How does a small helical protein grip a surface that mixes greasy side chains, charged groups and exposed backbone? This is the problem posed by our target, a RidA family protein. Its site joins a valine-rich loop to a helix that carries both nonpolar and charged residues, and any polar group that a binder covers must be compensated for the water it loses.

Target sequence: MRRLIGSGAPWEAQVGYSRAVRVGNVVQVAGTTATVNGAVVGVNDAYEQTRVALEIIRAALEDAGARLEDVVRTRMFVTDIARWEEVGRAHGEVFGDIRPAATMVQVAGLIDPAHLVEIEAEAIVS

Starting minibinder, 69 residues: QTLEERIAAMTDEERVELAKELVELYRQGDFAPELLEALKYAHDASSGKARDEVRKLVMESYYIYRRAQ

The two are predicted to dock like this:
């Protein structure tokens, strides 16, 4: 069974994507930034943007019937890899006991110039 | 003086209290865009433990708003 999880964001309908998609016991969470109700939270703070993005991912997982403990993979797309320790610290505070397979890479840009990090996640519900 | 400047001039303790009041308005169904702007400014101007607490309140507003949609 395939479930589409939305958040009500207008881009979901216009671009044609979901906040998350669940197929069976697998949940794929869309790339997520620290955008809350249309505003970037944590401007110039890669640690805070990571914490906020991970909380939004948690909400999407819960809507899909999953938990952070089910996450097996994260990918972190950053605009400045030199700030990896800030991003890694926030990720570690959330996932320190869960320890998903993780990737962090620098990208040329994210949609909003204020975005410092975008995170996607995959969960497998047992 | 802009809303951002007014909030930046507050103490961290005042910004935490403002954020609590703004979330309470969200719980009552008030989603005026100015409330989110104020929450964002309270978060971004705060430091240390105050910023941690305001972040939790920002996330609470996210959950409230999302459920109302």
């Amino acid at each position: 069974m395939r479930r589409l999880i939305g958040s009500g964001a207008p881009w979901e309908a216009q671009v044609g994507y979901s906040r998350a998609v669940r197929v069976g016991n697998v949940v794929q969470v869309a790339g997520t930034t620290a955008t809350v109700n249309g505003a970037v939270v944590g401007v110039n703070d890669a640690y805070e943007q990571t914490r906020v993005a991970l909380e939004i991912i948690r909400a999407a997982l819960e809507d899909a019937g999953a938990r952070l403990e089910d996450v097996v993979r994260t990918r972190m797309f950053v605009t400045d890899i030199a700030r990896w320790e800030e991003v890694g610290r926030a990720h570690g505070e959330v996932f320190g006991d869960i320890r998903p397979a993780a990737t962090m890479v620098q990208v040329a840009g994210l949609i909003d110039p204020a975005h410092l990090v975008e995170i996607e996640a995959e969960a497998i519900v047992s | 003086q802009t809303l951002e400047e007014r909030i930046a001039a507050m103490t961290d303790e005042e910004r935490v209290e403002l954020a609590k009041e703004l979330v309470e308005l969200y719980r009552q169904g008030d989603f005026a865009p100015e409330l989110l702007e104020a929450l964002k400014y309270a978060h971004d101007a705060s430091s240390g433990k105050a910023r941690d607490e305001v972040r939790k309140l920002v996330m609470e507003s996210y959950y409230i708003y999302r459920r109302a949609q």

All structures and binding outcomes here come from computational prediction, and none has been measured. The binder faces the site mainly with helices 3 and 4. We compare each design with the reference, meaning the best design so far, which at first is the starting sequence.

## Design 1: R51H

R51H, in binder helix 4, leaves predicted binding about the same. The arginine forms a salt bridge with target D45 and lies against target E48. Histidine gives up the bridge but stays against E48 and hydrogen bonds to it. Either the new bond compensates or the bridge is worth little, as is common for ion pairs near water. The reference keeps its arginine.

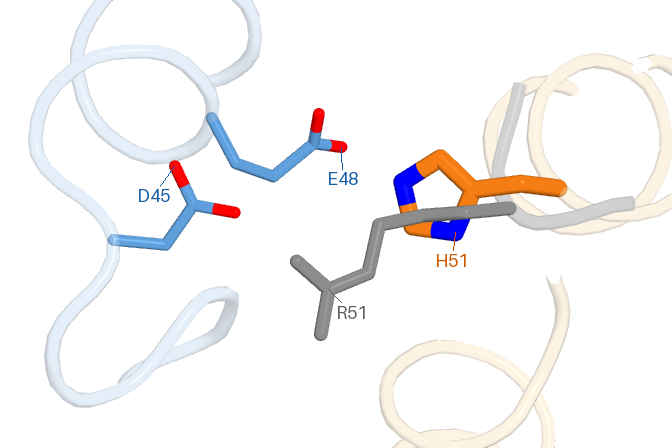
Binder R51H beside target D45 and E48, with the old side chain in gray, the new one in orange and target residues in blue. These views use one predicted model apiece and draw its polar contacts as dashes; the description keeps to bonds found in a majority of the models.

## Design 2: E13K

Reversing a charge in helix 2 with E13K makes no appreciable difference to predicted affinity. Neither glutamate nor lysine holds a lasting contact with the target. Elsewhere, binder Y26 gains a hydrogen bond to target N37, without evident benefit. The edit is not kept.

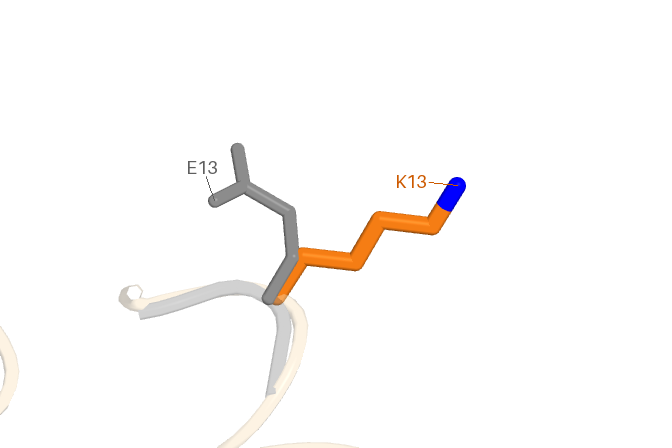
Binder E13K, with no target residue near enough to be drawn.

## Design 3: K40V, R51N, M59H

Combining K40V in helix 3 with R51N and M59H in helix 4 is predicted to weaken binding greatly. In the reference, binder K40 grazes target V40 and V43, binder R51 pairs with target D45, and binder M59 rests on target E55 and I56.

The variant cannot be placed reliably on the target, so we have no new contacts to read. Putting a polar ring where flexible methionine covers an isoleucine is one plausible cost, but the effects cannot be separated. All three edits are dropped.

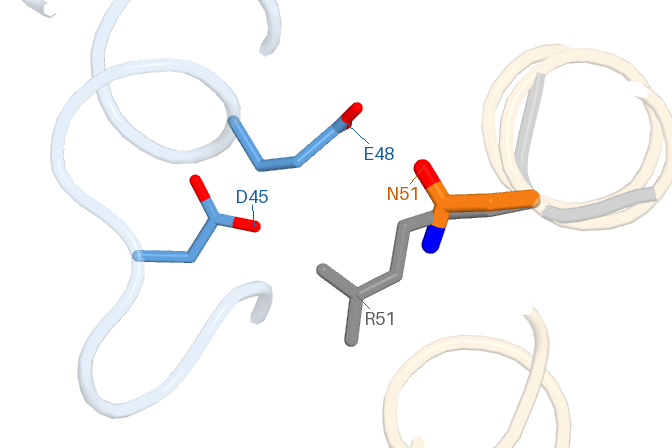
Binder R51N near target D45 and E48, with the variant laid onto the reference pose.

## Design 4: R55E

Predicted affinity falls sharply with R55E in helix 4. Binder R55 forms a salt bridge with target E48 and lies along target R51 and V52, despite sharing a positive charge with the target arginine.

No trustworthy pose emerges for the glutamate variant. We might expect an acid to suit target R51, but it would also face E48 and offer less side chain for packing. The likely lesson is that the pairing with E48 outweighs the nearby repulsion. The reference is unchanged.

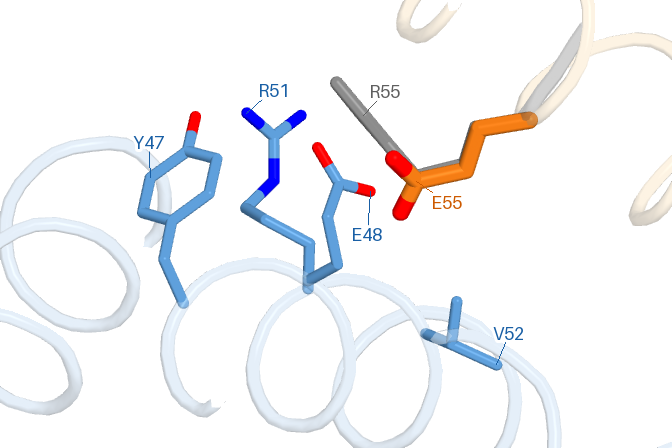
Binder R55E overlaid on the reference pose, among target Y47, E48, R51 and V52.

## Design 5: L36E, D44M, R66E

The design with L36E and D44M in helix 3 and R66E in helix 4 ranks far worse. Before the edits, binder L36 touches target V36, N37 and A39, binder D44 hydrogen bonds to the backbone of target G42, and binder R66 meets target S7 and pairs with target D63.

The new binding geometry is uncertain. Methionine is a poor substitute for a carboxylate as a hydrogen bond acceptor, and glutamate at binder position 66 could repel D63, but no single edit can be blamed. None is carried forward.

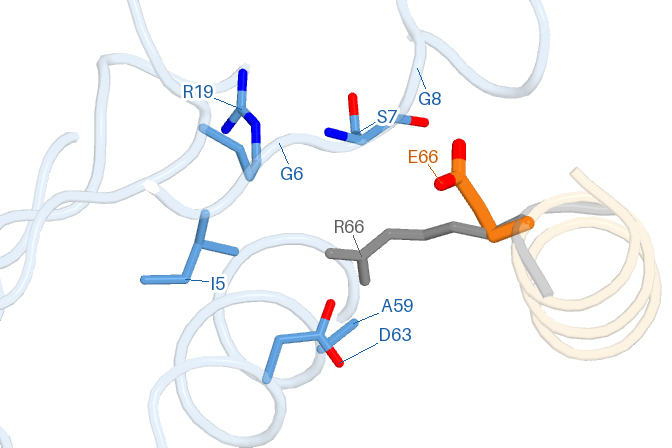
Binder R66E overlaid on the reference pose, near target S7, R19, A59 and D63.

## Design 6: S47E

S47E, in the loop between binder helices 3 and 4, is expected neither to help nor to hurt. Serine has no persistent partner on the target, and glutamate finds none. The added charge probably stays in water. We continue with the same reference.

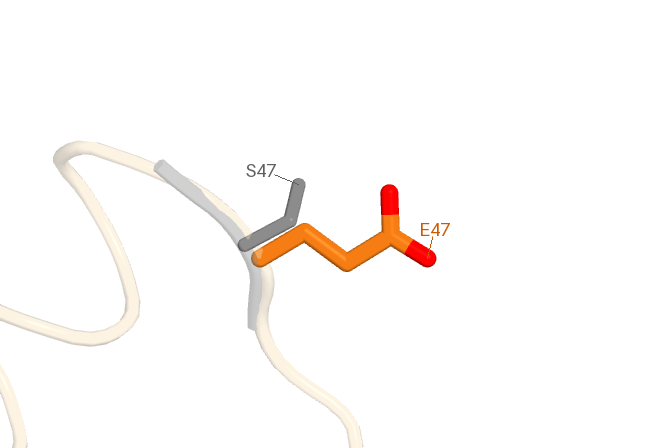
Binder S47E, with no target residue within drawing range.

## Design 7: K40A

With K40A in helix 3, predicted binding is stronger. Lysine only brushes target V40 and V43, and alanine makes similarly light contact with target A39, V40 and V41. The neighbors shift: binder D44 gains a hydrogen bond to the backbone of target V43, while binder L36 loses contact with target V36.

Removing a long, charged side chain may let the helix settle against this largely nonpolar loop. The K40A design becomes the reference.

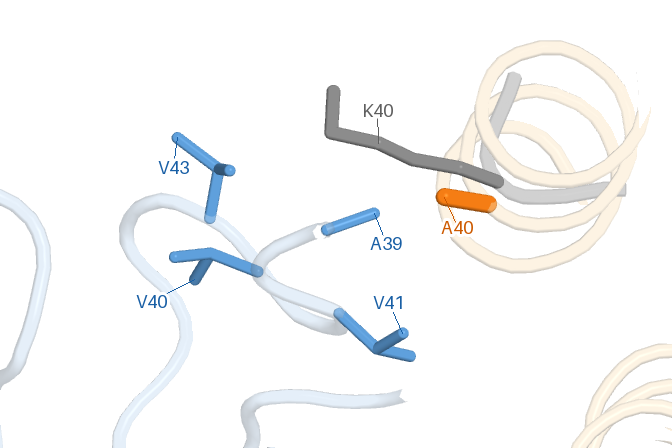
Binder K40A facing target A39, V40, V41 and V43.

## Design 8: D44P

D44P in helix 3 is expected to hurt binding badly. The reference aspartate sits against target G42 and hydrogen bonds to the backbone of G42 and V43. With proline, the complex has no dependable pose.

Proline's side chain cannot accept those bonds, and its missing backbone NH tends to disrupt a helix. Either effect could account for the result. The aspartate stays.

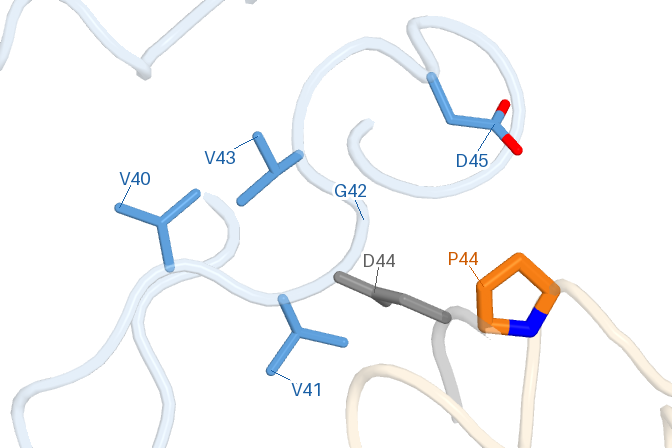
Binder D44P beside target V40, V41, G42, V43 and D45.

## Design 9: Q69H

Changing the binder's C-terminal residue with Q69H gives a design that ranks about level with the reference. Glutamine rests against target G8, whereas histidine only skims it. Chain ends are often mobile, which may be why loosening this contact matters so little. The edit is set aside.

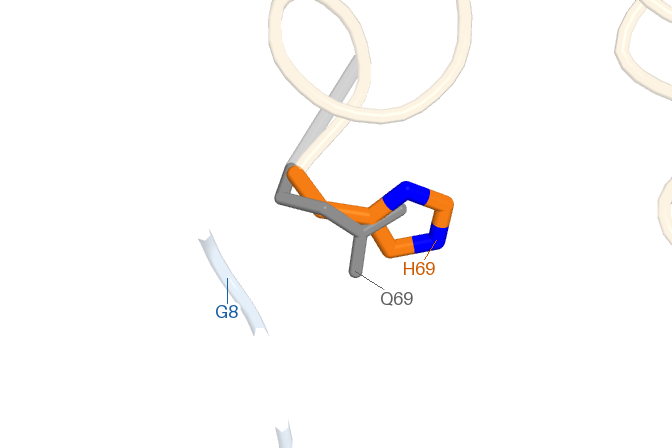
Binder Q69H next to target G8.

## Design 10: Y65N

Predicted affinity holds steady with Y65N in helix 4. Tyrosine lies against target N37, and asparagine preserves that contact while adding a hydrogen bond to it. The aromatic ring appears replaceable here, perhaps because pairing the amides offsets the lost surface. The reference retains tyrosine.

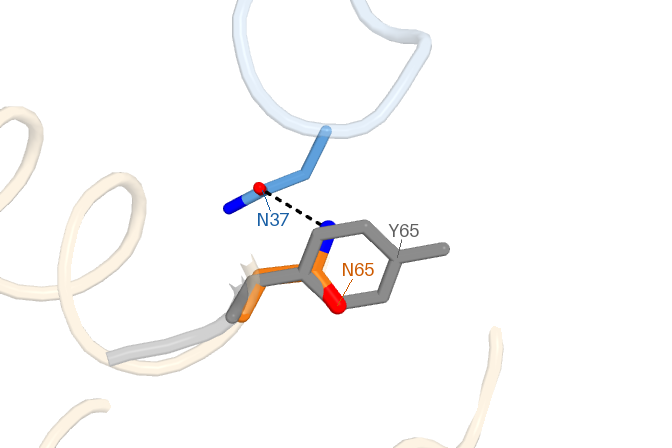
Binder Y65N next to target N37.

## Design 11: Y62T

Predicted binding is much weaker with Y62T in helix 4. Binder Y62 spans target V36 in the loop and target I56 in the helix, and the threonine variant has no reliable placement.

Threonine is probably too short to cover this nonpolar patch, and its branching also suits a helix less well. Compare binder Y65: tyrosines a single turn apart can differ widely in importance. The edit is dropped.

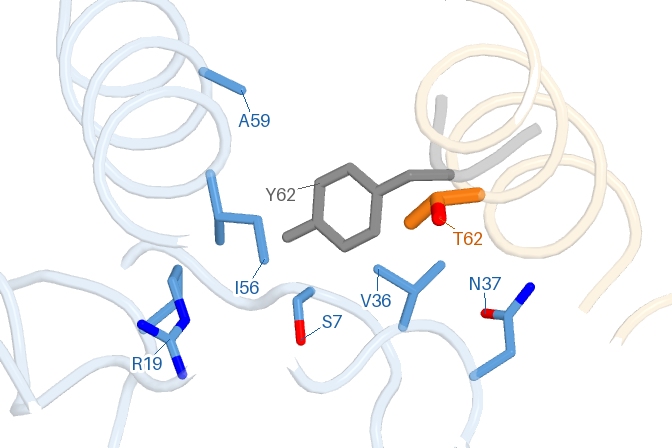
Binder Y62T with surrounding target residues, including V36, N37, I56 and A59.

## Design 12: A40S, D44A, V58I

Together, A40S and D44A in helix 3 and V58I in helix 4 are predicted to weaken binding. Serine grazes the same target loop residues as alanine, and isoleucine adds target V41 to valine's contact with target V36. Alanine at binder position 44, however, loses the backbone bonds to target G42 and V43.

Contacts around target E48 also change. Binder H43 loses its hydrogen bond there and binder R51 its salt bridge and packing, while binder R55 leans onto E48 and binder D52 brings a like charge close. The lost polar contacts plausibly outweigh the extra packing, though no edit is isolated. The K40A design remains the reference.

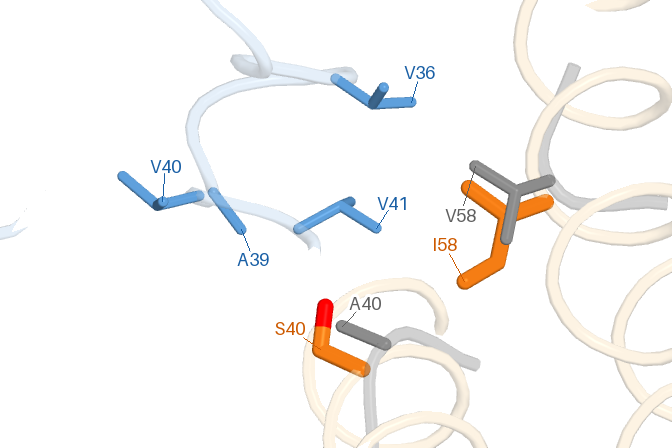
Binder V58I and A40S with target V36, A39, V40 and V41.

## Design 13: R51K

Predicted affinity rises with R51K in binder helix 4. In this reference, the arginine forms salt bridges with target D45 and E48, whereas lysine simply lies against E48. Binder V58 gains contact with target V41, and binder D52 comes near the like charge of E48.

These contacts do not readily explain the gain, although better packing nearby may contribute. As with histidine, salt bridges from this position look dispensable. R51K joins K40A in the reference.

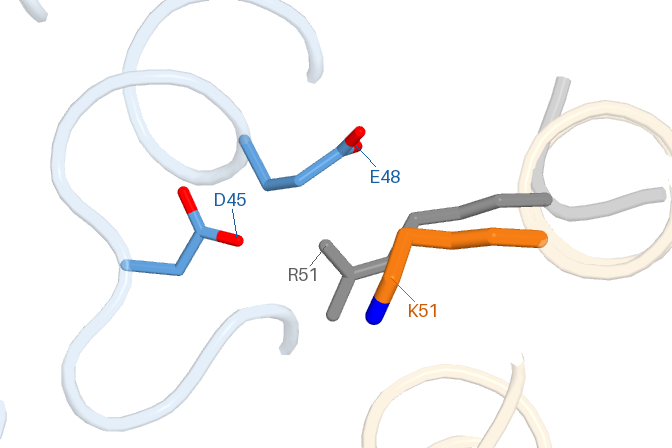
Binder R51K beside target D45 and E48.

## Design 14: L36A

L36A in helix 3 is predicted to strengthen binding greatly. In this reference, leucine rests only on target N37, and alanine does the same. Meanwhile, binder A40 now presses against target V41, and binder R66 reaches target A59.

Leucine's bulk may have been holding the helix off the loop, and alanine also favors helix formation. The contact changes are modest for so large an effect, so this reading is tentative. L36A is carried forward.

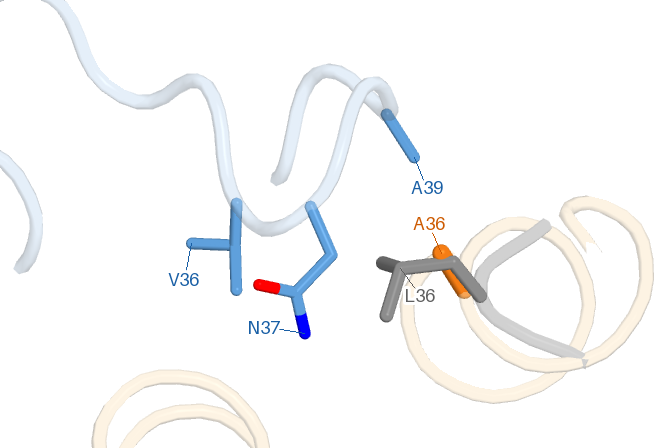
Binder L36A facing target V36, N37 and A39.

## Design 15: T11S, E37K, Y63N

The combination of T11S in a loop, E37K in helix 3 and Y63N in helix 4 ranks better. Binder position 11 has no stable target contact before or after, and binder position 37 only brushes target A39 with either charge. At binder position 63, tyrosine's packing against target A59 dwindles to a light touch.

Binder Y65, though unedited, now lies against target G8 and hydrogen bonds to its backbone. That may contribute, but we cannot say which edit is responsible. All three enter the reference.

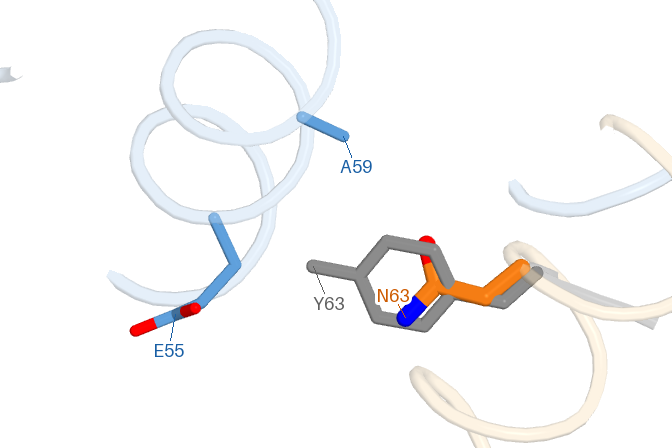
Binder Y63N near target E55 and A59.

## Design 16: Y62T

Applied to the updated reference, Y62T again makes predicted affinity fall steeply. This time the new contacts can be read: tyrosine covers target V36 and I56, while threonine scarcely reaches V36 and leaves I56. Binder Y26 loses its packing against target N37, and binder S61 loses its hydrogen bond to that residue.

Added contact between binder R66 and target D63 does not make up the difference. The same outcome in two backgrounds suggests that this ring anchors the interface. Tyrosine stays.

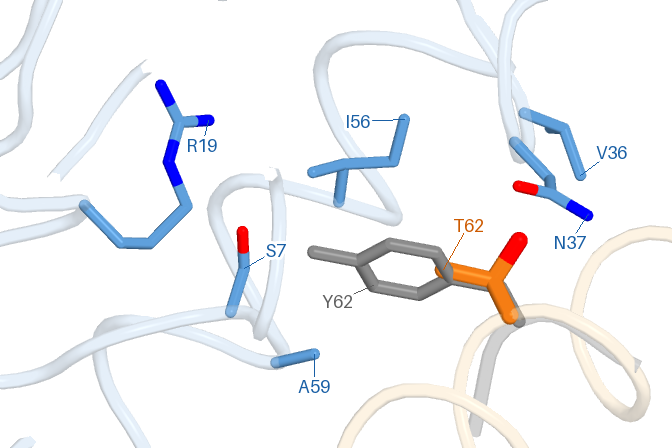
Binder Y62T amid target S7, R19, V36, N37, I56 and A59.

## What the target asks of a binder

The best of the series is design 15: QTLEERIAAMSDEERVELAKELVELYRQGDFAPELAKALAYAHDASSGKAKDEVRKLVMESYNIYRRAQ

It carries T11S, L36A, E37K, K40A, R51K and Y63N. Its predicted binding is far stronger than that of the starting sequence, and its interface is modelled with confidence.

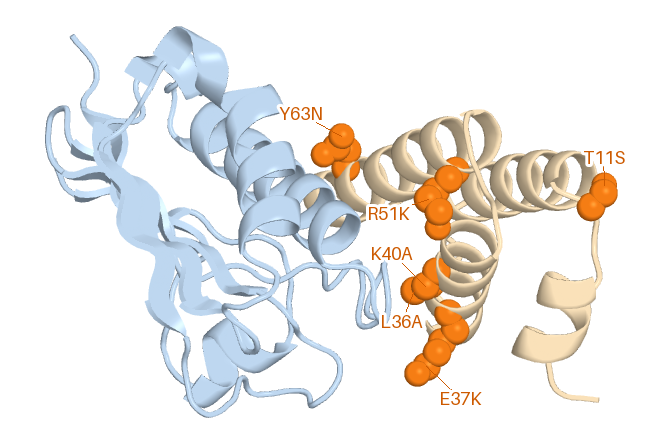
The whole final complex, with the target in pale blue, the binder in pale orange and side chains that differ from the start as orange spheres.

On binder helix 4, the predictions favor a large aromatic side chain at position 62, spanning target V36 and I56, and arginine at position 55, paired with target E48. Binder V58 and M59 supply further packing, and binder R66 pairs with target D63, though none of these is tested alone. At binder position 51, lysine is preferred to arginine.

On binder helix 3, they favor small residues facing the target loop, with alanine at positions 36 and 40. Aspartate at binder position 44 suits the backbone of target G42 and V43, and binder H43 hydrogen bonds to target E48. Binder Y26 and S61 provide polar partners for target N37. Binder positions 13, 47, 65 and 69 tolerate the substitutions tried.

The predictions argue against shrinking binder Y62 to threonine, placing an acid at position 55, putting proline at position 44, or crowding the target loop with long side chains at binder positions 36 and 40.